# Tracing mutations in a minibinder against a PemK family protein

The target is a PemK family protein from Actinomycetota, and the chain shown may be a single domain of it.

Target sequence: MYANGEDPKPERGAVREVYRPDRAARLEYSPELDGLADPGEIVWAWVPYEEDVSRGKDRPLLVVGRNARGGLLAMMLTSRAPDHPAEFDDHVELGSGRWDRDGRQSYLRLDRVFELSEDDIRREGSILEPERFSLVVDAVRERHGWR

The binder is a helical miniprotein of 63 residues.

Starting binder sequence: MTLEEVKRRRKSYPVEVLLEALAEYIPDYTEEEFKEEMDYLGYSEEVYEELWRRFKEALRARQ

This is the structural model for those sequences.
């Protein structure tokens, strides 16, 4: 039974949080209008809850690159502004866009990294502009040591 | 541990460690702000009221 605000767990793979990301990961910008998720795109995927991984909800993610096996690497968006200076290093301003119907400022969270495949994506959203992606990816590269 | 370290390593400890750190560093959270933090950390809405109650207990224990 699903609670208010909860989304059903997919029957196939779920996003997988990675705590020590593969250093062979490759950041890239390659969005395409082909109905498939590609680096540079904001997508929605099911993310398990902290207290119960059998439940979760769809959350927006920016696809930032690929791992060594070709799977997608993504990082979560939030509209919650960092409240303390120590949080600033875990956030990059992304700006607003069509992925947020309320037009709120979004941040890319640098602290959590997810691996996912096309089967994990519930909904494709927007393509991030290449200039914005470039600025964000510099912060991602520095935070995680990726190319 | 700093608050940021507690948040980062929260899965390694009982949730009380997180709540006590939040009570120490941000004792003036409103209920709304606290629940936004719980959502940010990935907790479901079902546990917000219980976590809020335990946060208030941690605040009281520090007074």

The site spans strands, loops and helices of the target and is rich in charge. Its basic residues include Lys57, Arg59, Arg80, Arg109 and Arg112, with the acidic Glu50, Glu51 and Glu87 nearby. Each round mutates the current lead, the best design so far, and is compared with it. Every structure, gain, loss and unchanged result described here is computed rather than measured.

## Round 1: Position 26

Alanine in place of the binder's Ile26 gives a predicted gain. The loop isoleucine rests against the target's His84, whereas alanine makes no lasting contact. The contacts offer no clear reason for the improvement. The Ala26 design becomes the current lead.

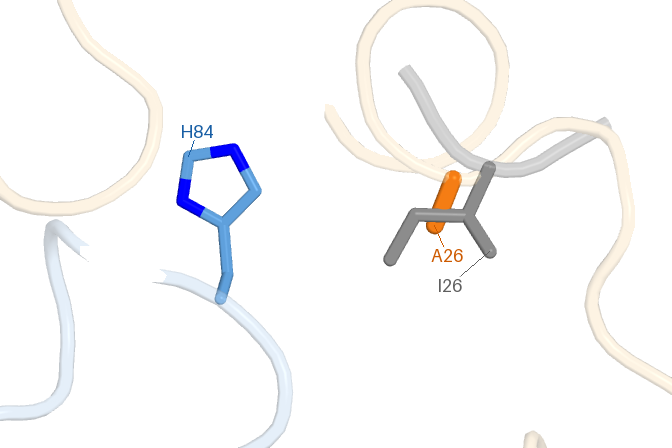
Alanine in place of Ile26 beside the target's His84, with the old side chain gray, the new one orange and target residues blue. In every panel, a dashed line is a polar contact in that particular model; the discussion ignores those that don't recur across predictions.

## Round 2: Positions 44 and 47

Histidine in place of Ser44, with serine in place of Val47, brings a large predicted loss. In the lead, the loop residue Ser44 lies against the target's Tyr49 and hydrogen bonds to Glu51, which Val47 of helix 4 also touches. The variant has no reliable placement on the target, and this round cannot separate the two mutations.

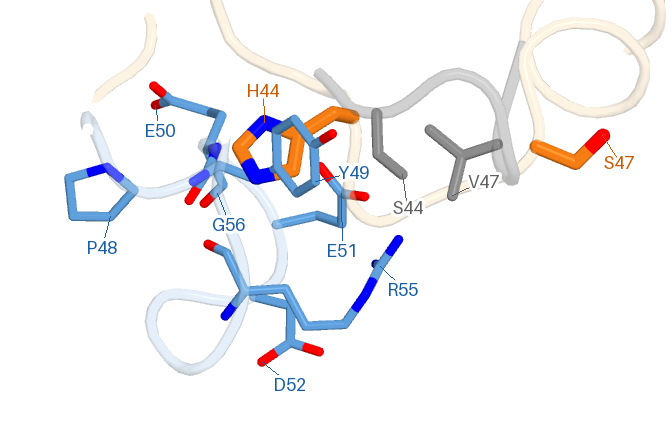
Histidine in place of Ser44 and serine in place of Val47, overlaid on the lead's pose near the target's Tyr49, Glu50 and Glu51.

## Round 3: Position 44

With histidine in place of Ser44 alone, computed binding goes down sharply. The binding geometry is again uncertain. In this setting, a bulky ring may be unable to reproduce the small hydroxyl's hydrogen bond to the target's Glu51.

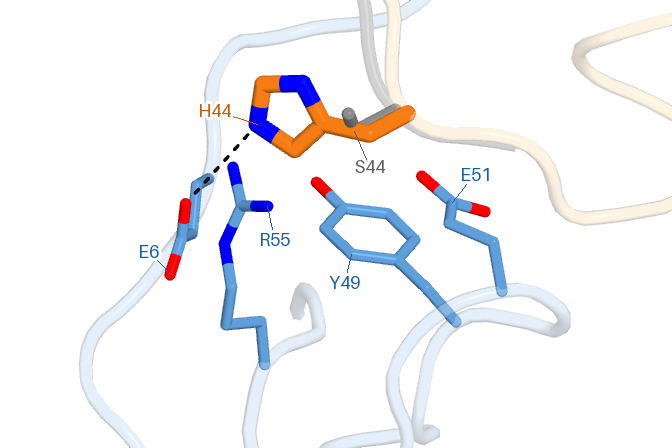
Histidine in place of Ser44 among the target's Glu6, Tyr49, Glu51 and Arg55.

## Round 4: Positions 4 and 44

A design with tyrosine in place of Glu4 and methionine in place of Ser44 is predicted to bind far more weakly. Glu4, in helix 1, touches the target's Ala86 near the like charges of Glu87 and Asp90. Removing that acid could ease repulsion, but methionine gives up serine's hydroxyl. No dependable complex emerges to distinguish these effects.

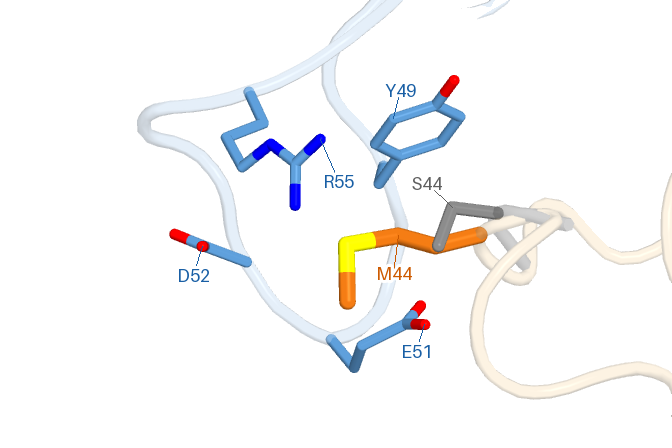
Methionine in place of Ser44 near the target's Tyr49, Glu51 and Arg55.

## Round 5: Position 40

Glutamate in place of Tyr40 causes a large predicted loss. From helix 3, the tyrosine nestles against the target's Thr78, Arg80, His91 and Arg109, hydrogen bonding to the last two. An acid might seem suited to the arginines, yet the variant cannot be placed with confidence. The ring's packing is probably hard to replace in this lead.

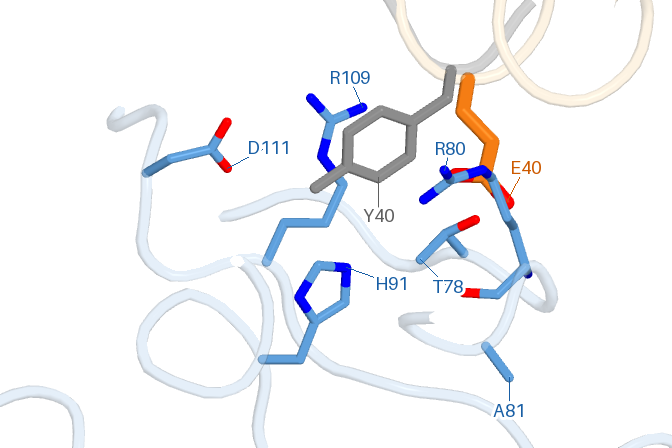
Glutamate in place of Tyr40, overlaid on the lead's pose beside the target's Thr78, Arg80, His91 and Arg109.

## Round 6: Position 36

Aspartate in place of Glu36 leaves computed binding essentially unchanged. This helix 3 mutation shortens the side chain but preserves its charge, and either acid only grazes the target's Arg80. The lead keeps glutamate.

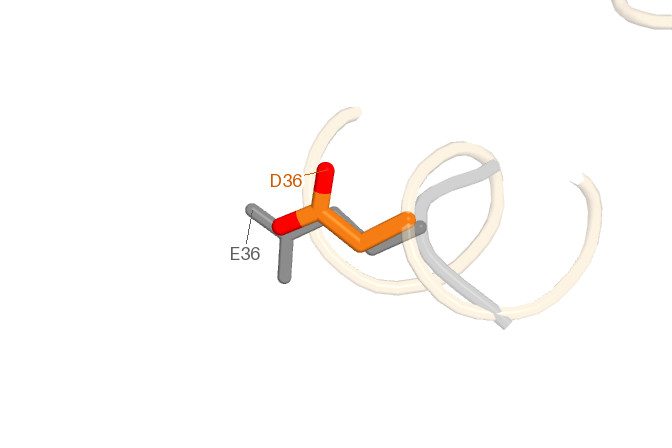
Aspartate in place of Glu36, with no target residue near enough to be drawn.

## Round 7: Positions 10 and 46

Glutamine in place of Arg10 and asparagine in place of Glu46 together give a predicted loss. In the lead, Arg10 forms a salt bridge with the target's Glu50, while sitting close to Arg112, and Glu46 pairs with the target's Arg55. Neutral amides cannot keep these ion pairs, a plausible cause, although the variant's placement is uncertain.

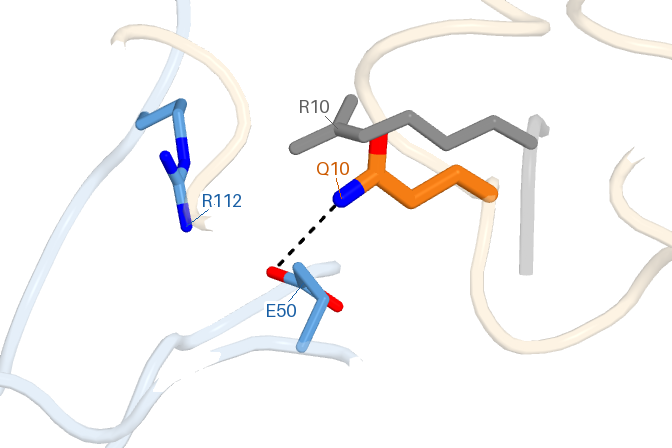
Glutamine in place of Arg10 near the target's Glu50 and Arg112.

## Round 8: Positions 39 and 42

With asparagine in place of Asp39 and proline in place of Gly42, the design is predicted to bind much more weakly. Asp39 forms salt bridges with the target's Lys57 and Arg59, and Gly42 hydrogen bonds to Glu50, backbone to backbone. Asparagine removes the charge, while proline restricts the loop and lacks an amide hydrogen. Either could explain why no convincing complex appears.

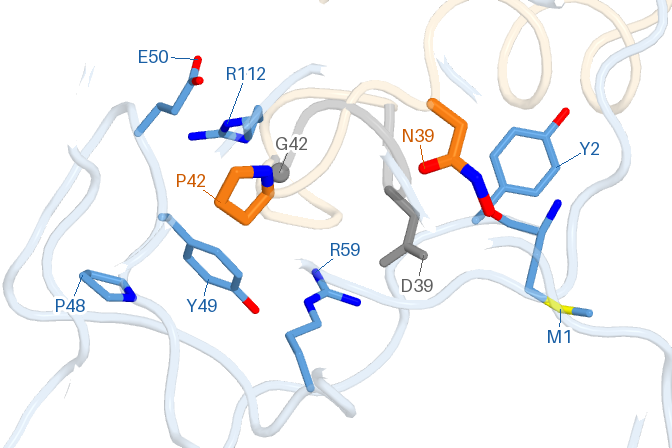
Asparagine in place of Asp39 and proline in place of Gly42 near the target's Tyr49, Glu50, Arg59 and Arg112.

## Round 9: Position 43

Lysine in place of Tyr43 lowers computed binding. The loop tyrosine lies against the target's Glu50 and Glu51, but lysine only brushes Tyr49 and Glu51. Despite the neighboring acids, a broad ring appears more useful here than a positive charge. A new hydrogen bond from the binder's Lys11 to the target's Tyr19 does not make up the difference.

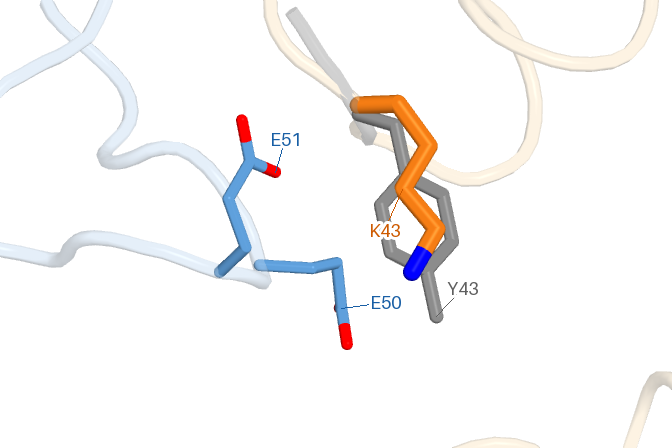
Lysine in place of Tyr43 beside the target's Glu50 and Glu51.

## Round 10: Position 10

Leucine in place of Arg10 is predicted to bind about as well as the lead. It gives up the salt bridge to the target's Glu50, escapes the like charge of Arg112, and scarcely reaches Glu51. Meanwhile, the binder's Arg9 gains a salt bridge to the target's Asp52, and its Lys7 loses one to Glu87. These exchanges may cancel, and the lead retains arginine.

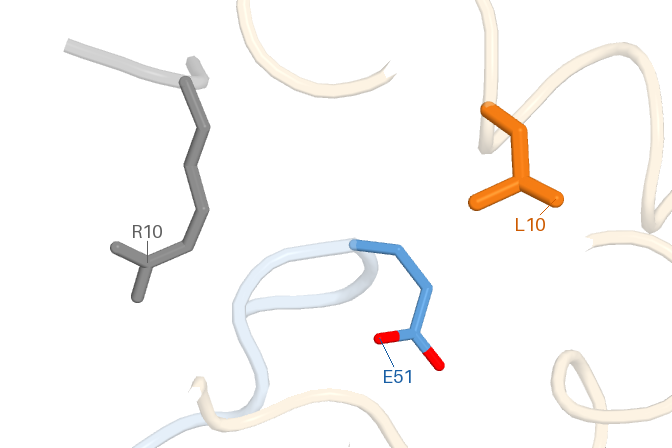
Leucine in place of Arg10 near the target's Glu51, with the old binder overlaid on the new pose.

## Round 11: Positions 44 and 45

Alanine in place of Ser44, combined with proline in place of Glu45, produces a large predicted loss. Alanine removes the hydroxyl beside the target's Glu51. Glu45 has no persistent target contact, but proline could alter the start of helix 4. With no trustworthy model of the complex, both explanations remain open.

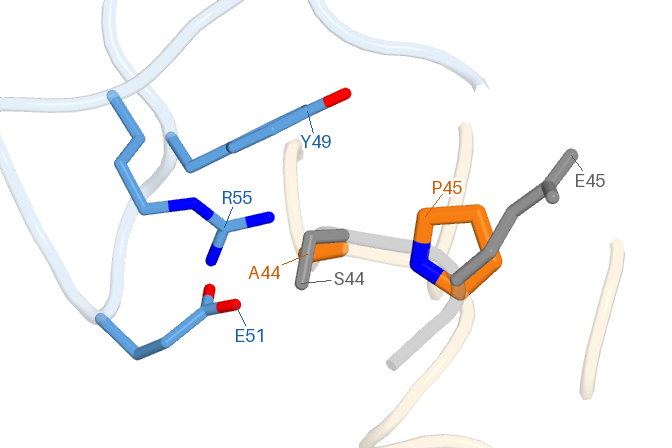
Alanine in place of Ser44 and proline in place of Glu45 near the target's Tyr49, Glu51 and Arg55.

## Round 12: Position 40

Arginine in place of Tyr40 sends computed binding far down. The variant finds no well-defined position on the target. It probably suffers both from losing the ring's packing and from bringing a positive charge toward the target's Arg80 and Arg109.

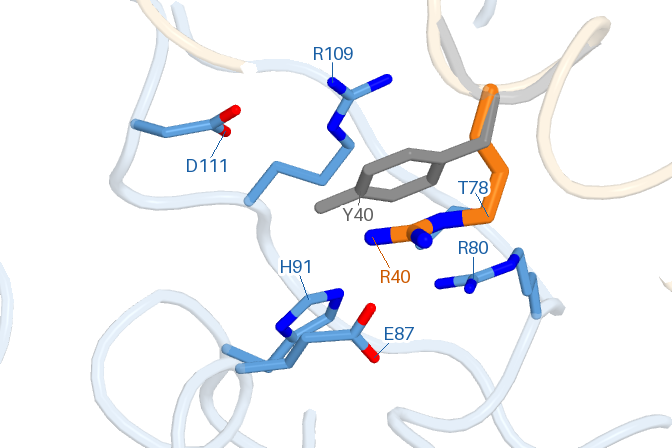
Arginine in place of Tyr40, overlaid on the lead's pose among the target's Thr78, Arg80, His91 and Arg109.

## Round 13: Positions 36 and 40

Arginines in place of both Glu36 and Tyr40 also give a large predicted loss. Both positions face the target's Arg80, so repulsion is a reasonable inference, though the geometry is unresolved. Since Arg40 is already damaging alone, little can be concluded about Arg36.

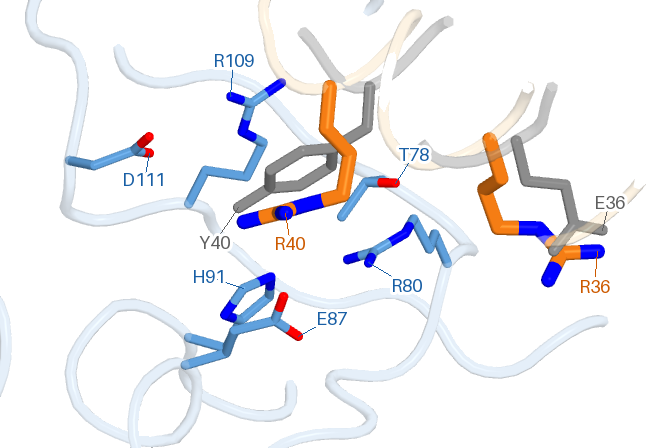
Arginines in place of Glu36 and Tyr40, overlaid on the lead's pose near the target's Arg80, Glu87 and Arg109.

## Round 14: Positions 36, 40 and 44

With aspartate in place of Glu36, glutamate in place of Tyr40 and histidine in place of Ser44, the design is predicted to bind more tightly. The binder shifts on the target. Glu40 lacks tyrosine's contact with His91, but hydrogen bonds to Thr78, forms a salt bridge with Arg80 and makes a backbone hydrogen bond to Arg112. Asp36 now presses against Arg80. His44 keeps the Tyr49 contact and backbone hydrogen bond to Glu51, and also reaches the target's Tyr2. In helix 1, Lys7 trades the target's Glu87 for Asp90.

Singly, these mutations give one neutral result and two large predicted losses. The shifted pose probably accommodates side chains that the earlier one cannot, so the credit belongs to the combination. All three pass into the current lead.

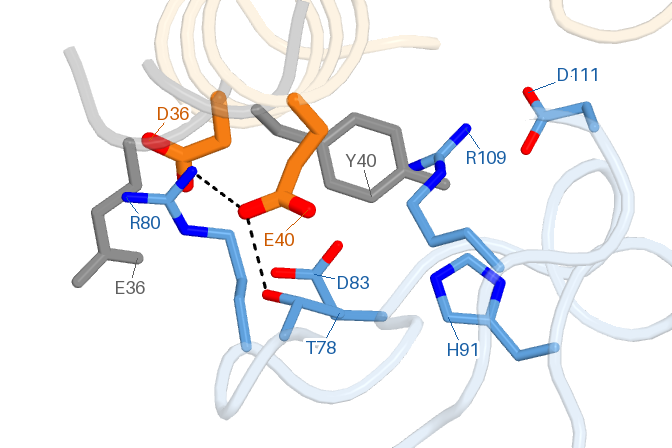
Glutamate in place of Tyr40 and aspartate in place of Glu36 near the target's Thr78, Arg80, Asp83 and Arg109.

## Round 15: Positions 12 and 26

Asparagine in place of Ser12, with isoleucine in place of Ala26, raises computed binding. Ser12 has no stable target contact, and Asn12 only skims Tyr19. Where alanine scarcely meets the target's His84 and Ala86, isoleucine fits against both and Glu87. The binder's Tyr25 also reaches Ala86, Glu33 hydrogen bonds to His84, and Asp39 gains a salt bridge to Lys57.

This reverses round 1, perhaps because the shifted pose makes better use of a branched side chain, although neither mutation is tested alone here. Both enter the current lead.

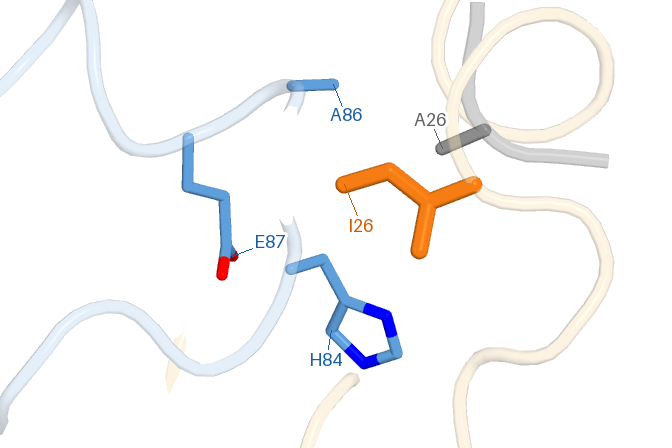
Isoleucine in place of Ala26 beside the target's His84, Ala86 and Glu87.

## Round 16: Position 6

Isoleucine in place of Val6 makes no appreciable difference to computed binding. Neither hydrophobic side chain at this helix 1 position maintains contact with the target, and valine stays.

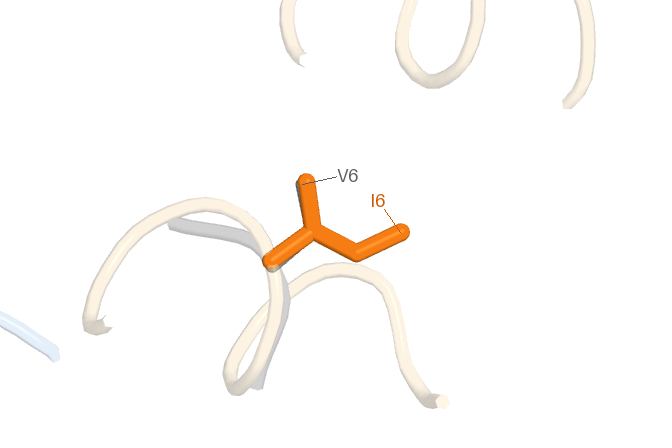
Isoleucine in place of Val6, with no target residue within drawing range.

## Round 17: Position 47

Serine in place of Val47 results in a large predicted loss. Valine now only grazes the target's Glu51, so its contacts do not explain why the variant lacks a reliable pose. It may instead support helix 4 and the preceding loop within the binder.

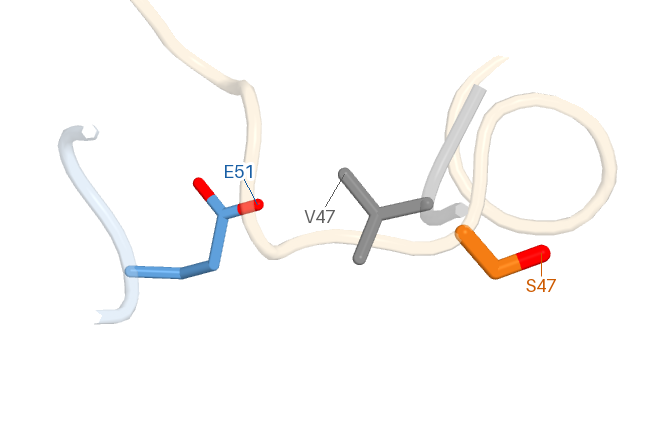
Serine in place of Val47, overlaid on the lead's pose near the target's Glu51.

## The resulting design

The best design is that of round 15. It differs from the start by Asn12, Asp36, Glu40 and His44, has a confidently modelled interface, and is predicted to bind far more tightly.

Final binder sequence: MTLEEVKRRRKNYPVEVLLEALAEYIPDYTEEEFKDEMDELGYHEEVYEELWRRFKEALRARQ

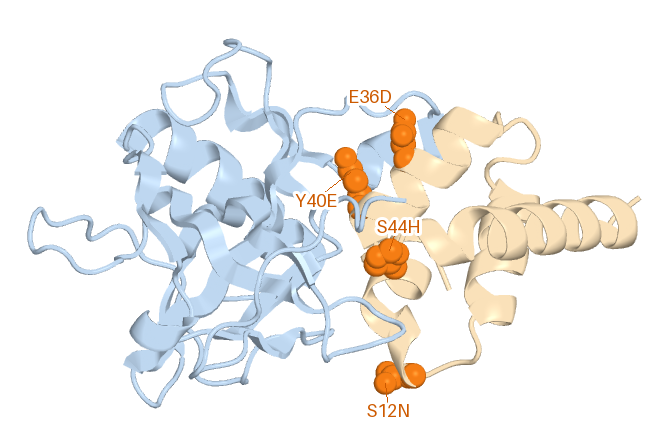
The whole final complex, with the target pale blue, the binder pale orange and side chains that differ from the start as orange spheres.

## What the target asks of a binder

The predictions favor an acidic helix 3 against the target's basic patch: Asp36 at Arg80, Asp39 at Lys57, Arg59 and Arg80, and Glu40 at Thr78, Arg80 and Arg109. Glu40 and His44 are favored only as a set with Asp36, while the earlier pose prefers tyrosine and serine.

Next to this patch, the favored design keeps Gly42 for backbone pairing with the target's Glu50, an aromatic ring at 43, an acid at 46 facing Arg55, and hydrophobic Val47. In the shifted pose, Ile26 covers the target's His84 and Ala86. Basic residues in helix 1 meet the target's Glu17, Glu50 and Asp90, although Arg10 is replaceable in the earlier pose.

The predictions argue against positive charge at 40 or 43, serine at 47, and changing 40 or 44 in isolation. The paired mutations at 39 and 42 and at 10 and 46 are also best avoided, though their individual costs are unresolved.